# Fitting a minibinder to a Peniophora DUF6593 protein

The target is a DUF6593 domain-containing protein from an unclassified Peniophora, and the sequence used here may be one domain of it. The binding site is a patch of β-strands and neighbouring loops.

Target sequence: MRLIFSSDYLTDTVLLDDQNRQIYATTSSTFERHTEVLKFGYEGPSNLATVNFHNWSPDTIVMGGQELEAKAYLGKPSWLSSRRVFTAANGTAYEWNPEAIGNTWTLSFLNGPEVGRSHSRSLGLIGPNKHPPYLEFSDDPRVLGSLDELVVTYVYLRIRQEKQRRNRRNNALQ

Starting minibinder, 67 residues: DIFSPAFLRRMRRFANSGGPSKAQQRAFIRRGAREIAAEDGRYSERELYGAIKRYLKVFLISARLSQ

The binder meets the site mainly with its third helix, with further contacts from helix 1. Target residues are always identified as such below, and all others belong to the binder. Nothing here is measured: the structures are computed, and each edit's effect is inferred from the predicted interface. Each mutant is built from the running best, initially the starting design, and compared with it.

## 1. S62N

Is S62N a predicted gain, loss or neutral change for binding?

A large predicted loss. S62, in helix 3, hydrogen-bonds to target Q22 through both backbone and side chain, and rests against target F40. With asparagine, the complex has no reliable modelled arrangement. Asparagine can also hydrogen-bond, but it is bulkier, so this spot probably needs serine's small size or exact geometry.

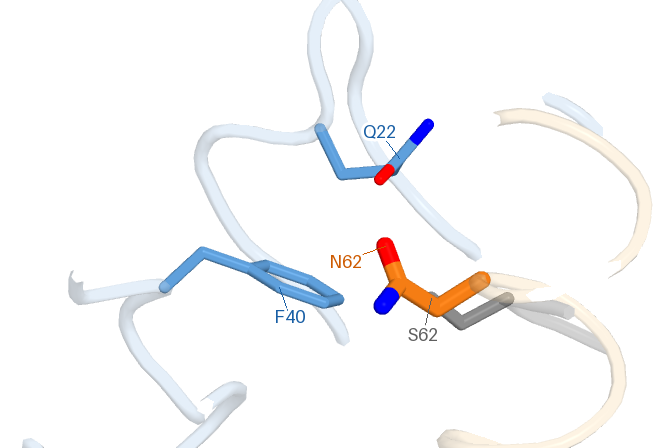
S62N beside target Q22 and F40, with the old side chain gray, the new one orange and target residues blue. The close-ups each come from a single predicted structure, whose polar contacts are dashed; the text counts only contacts that most of the models share.

## 2. R9K+I61A

Does predicted binding survive R9K+I61A intact?

Yes, essentially intact. In helix 1, K9 still lies against target E43 but lacks arginine's salt bridge to it. In helix 3, I61 only grazes target V14, and alanine makes no lasting contact. Both interactions appear dispensable in this design. The starting design remains the running best.

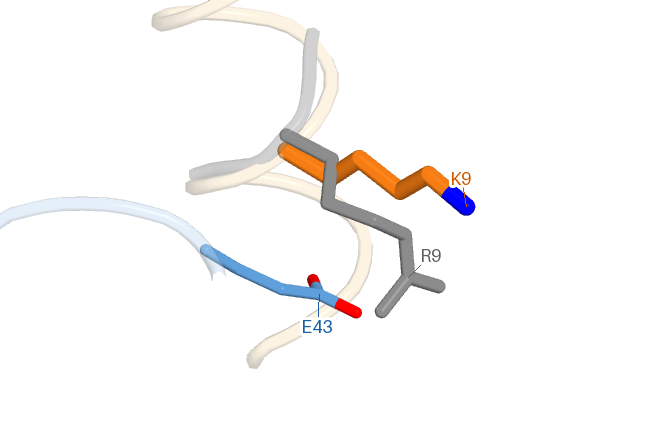
R9K beside target E43.

## 3. V58I

How does V58I stack up against the running best on modelled binding?

Far behind it. V58 sits in helix 3 against target T27 and L38. Isoleucine keeps both and reaches target A25, while I61 settles onto target V14 and L8 leaves target S46. The added contacts do not explain the loss. One possibility is that the extra carbon crowds a spot that valine already fills.

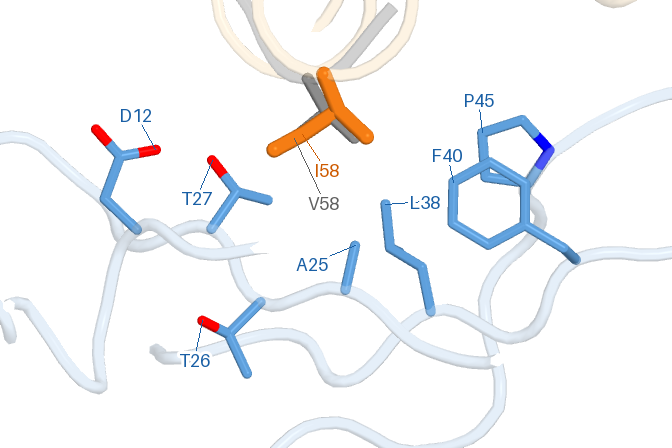
V58I among target residues including A25, T27 and L38.

## 4. E39R+Y55W

What's the verdict on E39R+Y55W?

Favourable: predicted binding plainly improves. Position 39, in helix 2, has no steady contact with the target as either residue. In helix 3, W55 keeps tyrosine's hydrogen bond to target E36 and its packing on target E36 and L38, and extends to target P45 and S46.

Nearby, R54 gains a salt bridge to target E36, V58 reaches target A25, and I61 meets target V14. L8 and R9 lose their contacts. Tryptophan's broader ring is a plausible cause, though this mutant cannot separate the edits. Both are carried forward in the new running best.

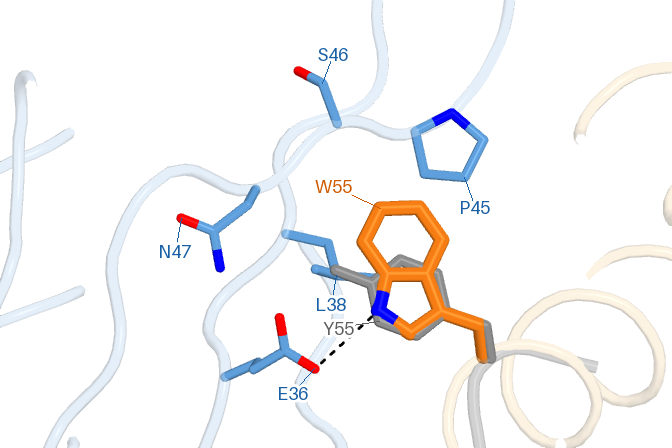
Y55W beside target E36, L38, P45, S46 and N47.

## 5. S66M

Is any binding benefit expected from S66M?

None. It is a plain liability in the prediction. S66, in the loop after helix 3, hydrogen-bonds to target Q22, which methionine merely brushes. S62 also loses its backbone bond to target Q22 and its contact with target F40. Removing the hydroxyl seems to loosen this whole end of the interface.

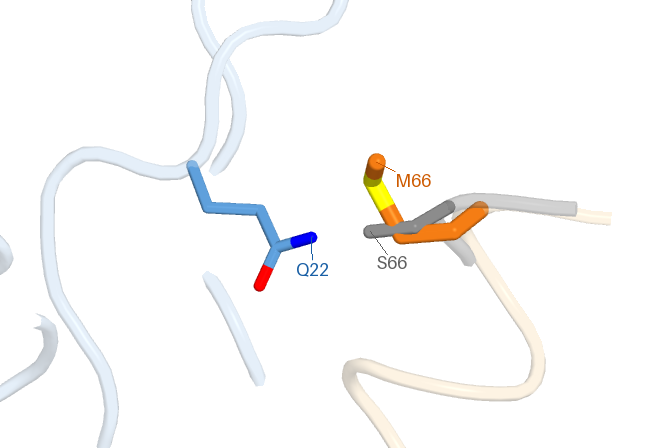
S66M beside target Q22.

## 6. W55Y+F59P

Does W55Y+F59P count as a gain, a loss or neutral for computed binding?

A large computed loss. W55 and F59 both lie against target P45 in the running best, whereas the mutant has no dependable placement. Tyrosine offers a smaller ring, and proline removes an aromatic side chain along with a backbone NH that helix 3 needs. A distorted helix is a reasonable suspicion, but the edits are not separated here.

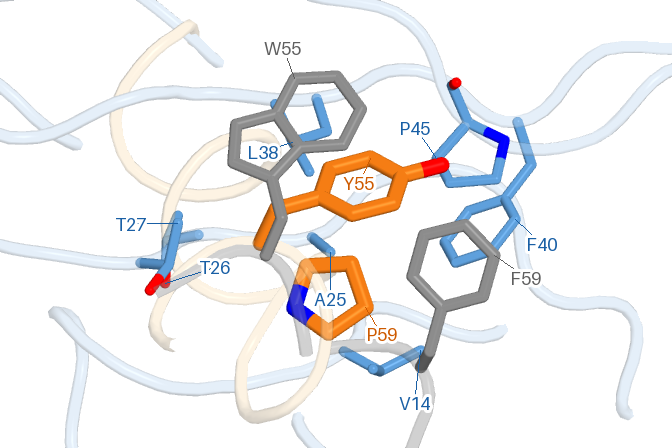
W55Y+F59P laid onto the earlier design's pose, near target residues including T27, L38, F40 and P45.

## 7. I52V

Does modelled binding come through I52V intact?

Yes, it is about the same. Position 52 is in helix 3, but neither residue keeps contact with the target. Both are branched and hydrophobic, so trimming one carbon probably disturbs little. The running best keeps I52.

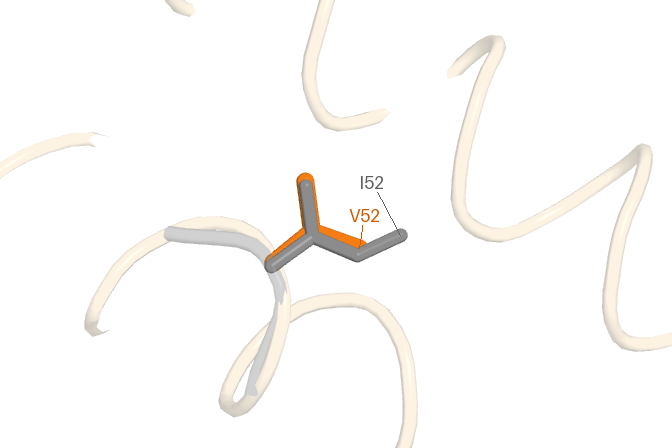
I52V, with no target residue close enough to be drawn.

## 8. K57Q+S62E

Where does K57Q+S62E stand against the running best on predicted binding?

Far behind it, with no trustworthy bound structure. Glutamine lacks the charge behind the salt bridge from K57, in helix 3, to target D12. Glutamate puts a longer, charged side chain where S62 meets target Q22 and F40. The result echoes S62N, although K57Q may contribute too.

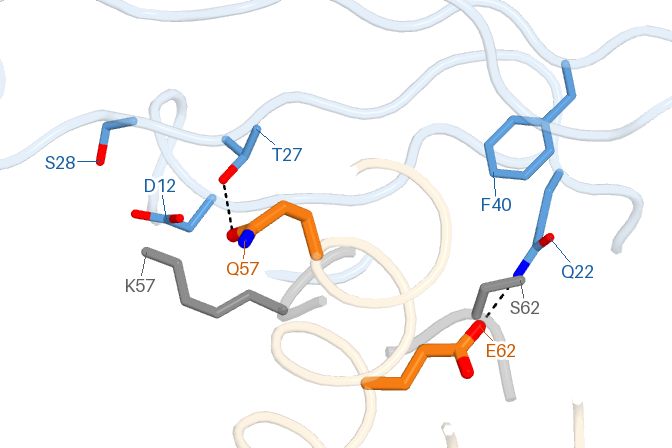
K57Q+S62E near target D12, Q22, T27, S28 and F40.

## 9. F59Y

What's the verdict on F59Y?

Neutral. Predicted binding is about unchanged. Either ring lies against target P45, a common pairing for aromatic residues and proline. The added hydroxyl finds no hydrogen-bond partner on the target, which suggests that the ring makes the useful contact. F59 stays.

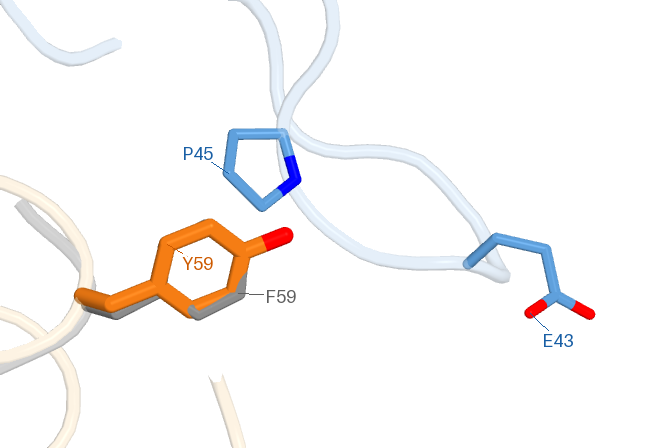
F59Y beside target E43 and P45.

## 10. R54Y

Is there a predicted binding benefit from R54Y?

None. It is a severe liability, and the modelled placement becomes uncertain. R54, in helix 3, runs along target T27, S28 and S29, bonds to target T27 through the backbone, and forms a salt bridge with target E36. A rigid, uncharged ring probably cannot replace arginine's flexible reach and positive tip.

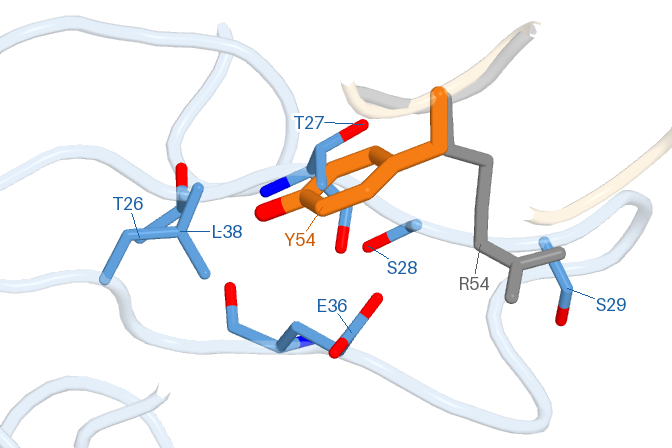
R54Y laid onto the earlier design's pose, near target residues including T27, S28, S29 and E36.

## 11. W55Y

Is W55Y alone a modelled gain, loss or neutral change for binding?

A plain modelled loss. Tyrosine keeps the contacts with target E36 and L38, including the hydrogen bond, but no longer reaches target P45 or S46. The salt bridge from R54 to target E36 goes, as do the contacts of V58 with target A25 and L65 with target S6. New packing by R9 on target E43 and K57 on target D12 does not compensate.

Because R39 remains, this mutant isolates the value of tryptophan and supports it as the useful edit in mutant 4.

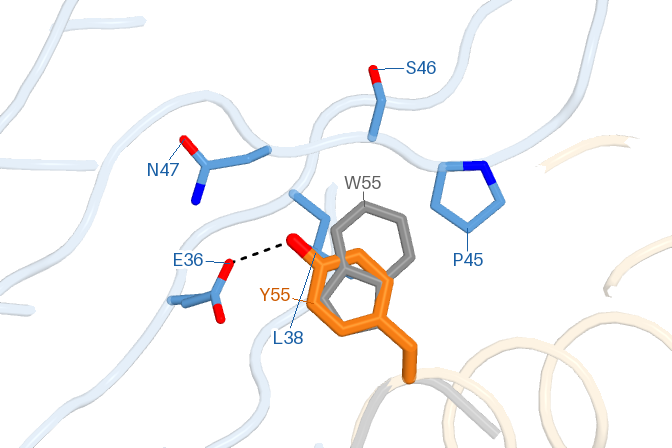
W55Y beside target E36, L38, P45, S46 and N47.

## 12. G19S+I61Q

Does predicted binding survive G19S+I61Q intact?

No, it weakens greatly. Position 19, in a loop, has no lasting target contact before or after. Q61 stays against target V14 and adds a hydrogen bond to target S6. R9 and R12 gain contacts with target E43, and W55 reaches target N47. However, W55 leaves target P45 and V58 leaves target A25.

A polar amide may shift helix 3, or replacing glycine may strain the loop. Neither edit can be blamed alone.

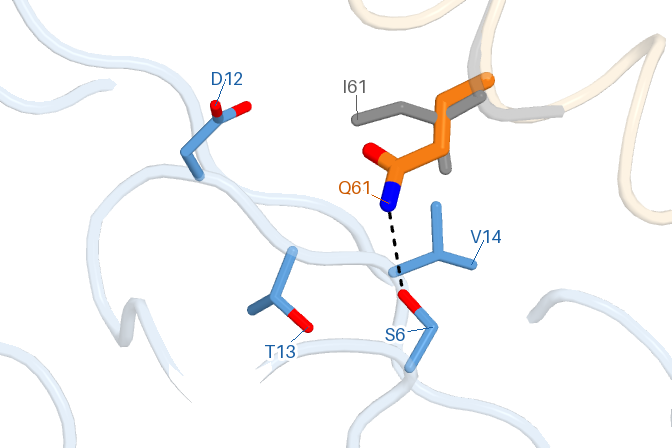
I61Q beside target S6, D12, T13 and V14.

## 13. L48A

How does L48A compare with the running best on computed binding?

Plainly ahead of it. Neither residue at this helix 3 position steadily touches the target, so contacts do not explain the gain. Alanine is small and favours helices, and it may subtly alter how the binder's own helices pack. L48A joins E39R+Y55W in the new running best.

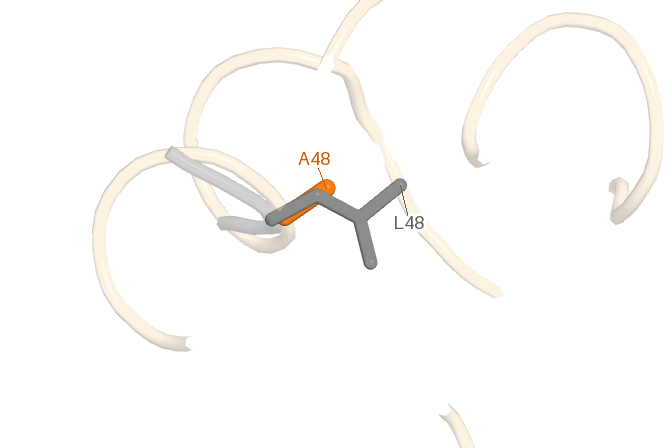
L48A, with no target residue close enough to be drawn.

## 14. S62E+L65I

What's the verdict on S62E+L65I?

Strongly unfavourable, with much weaker predicted binding and no reliable placement. S62 normally meets target Q22 and F40, while L65, one turn further along helix 3, lies across target S6, V14 and Q22. Glutamate again enlarges position 62, and isoleucine moves a branch closer to the backbone. Either could spoil the fit, so leucine's own importance remains unresolved.

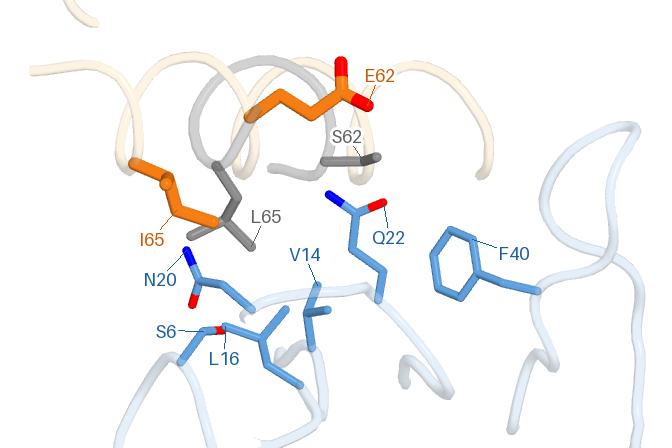
S62E+L65I near target S6, V14, L16, N20, Q22 and F40.

## 15. I52V

With A48 now in place, is any binding benefit expected from I52V?

No benefit and no harm is predicted. Position 52 again makes no steady target contact. Shrinking residue 48, about a turn away, apparently leaves it just as tolerant of valine. I52 is retained.

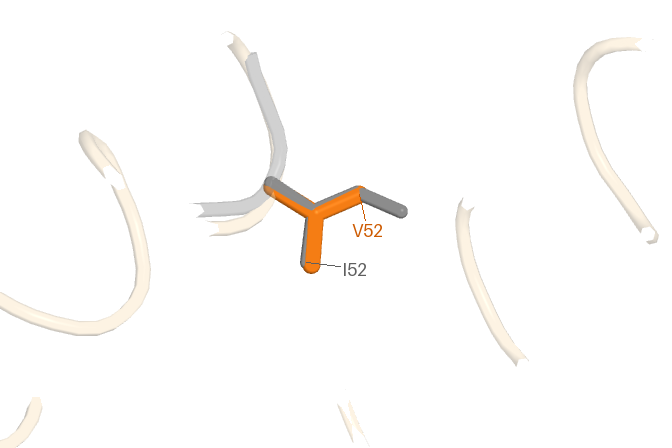
I52V, with no target residue near enough to appear.

## 16. R12Q+S62F

Is R12Q+S62F a gain, a loss or neutral for predicted binding?

A large predicted loss, with no dependable bound arrangement. R12, in helix 1, hydrogen-bonds to the backbone of target E43, which the shorter glutamine may not reach. Phenylalanine replaces the hydroxyl of S62 with a bulky ring beside target Q22 and F40. Crowding would fit the other results at position 62, though R12Q may share the cost.

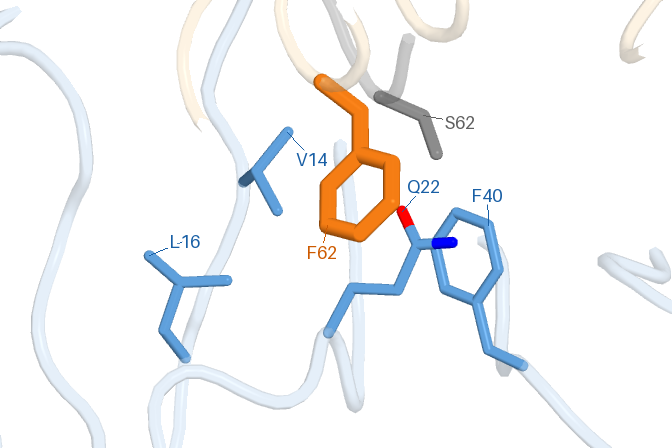
S62F beside target V14, L16, Q22 and F40.

## 17. R54Q+L65N

Does computed binding hold up under R54Q+L65N?

No, it weakens sharply, and the binder's position becomes uncertain. Q54 is shorter than the arginine lying along target T27, S28 and S29, and cannot form its salt bridge with target E36. N65 puts a polar amide where leucine covers target S6, V14 and Q22. Each plausibly costs something, but their shares are unknown.

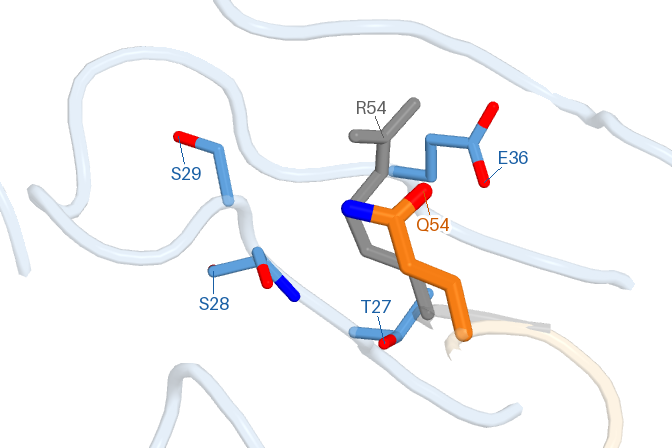
R54Q beside target T27, S28, S29 and E36.

## 18. K53A

How does K53A stack up against the running best on predicted binding?

Roughly level. Neither lysine nor alanine here makes lasting contact with the target. Unlike neighbouring R54, this positive charge in helix 3 appears to add little. The running best keeps K53.

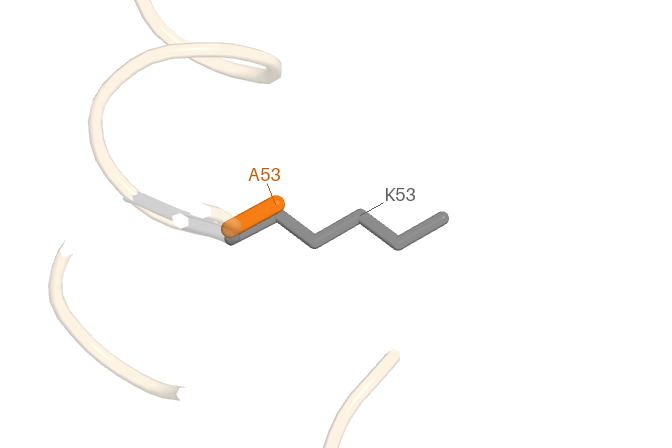
K53A, with no target residue close enough to be drawn.

## What this target wants from a binder

The overall best design carries E39R+L48A+Y55W. It is predicted to bind better than the starting design, and its interface is modelled with confidence.

Final sequence: DIFSPAFLRRMRRFANSGGPSKAQQRAFIRRGAREIAARDGRYSEREAYGAIKRWLKVFLISARLSQ

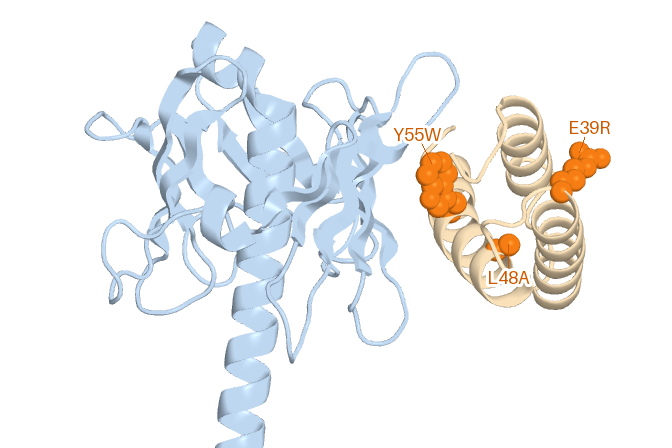
The final complex, with the target pale blue, the binder pale orange and side chains that differ from the start as orange spheres.

The predictions favour a closely fitted helix 3. Position 54 suits a long, positive arginine that follows target T27 to S29 and pairs with target E36. Position 55 prefers tryptophan to tyrosine, keeping the hydrogen bond to target E36 while covering target L38, P45, S46 and N47. Position 58 suits compact valine against target A25, T27 and L38, and position 59 accepts either phenylalanine or tyrosine over target P45.

Around target Q22, the predictions favour small hydroxyl side chains at 62 and 66. Every mutant that replaces S62 fares far worse, although only S62N tests that position alone.

The interface also includes K57 paired with target D12, I61 and L65 against target V14, and R12 bonded to the backbone of target E43. These are edited only alongside other positions, so their individual needs are less certain. Away from the target, alanine is favoured over leucine at 48, while 52 and 53 tolerate the smaller residues tried.

The predictions argue against extra bulk at 58 or 62, tyrosine at 54, methionine at 66 and, more tentatively, proline within helix 3. They also warn against judging an edit by the contacts it adds, since those can accompany a much poorer predicted interface.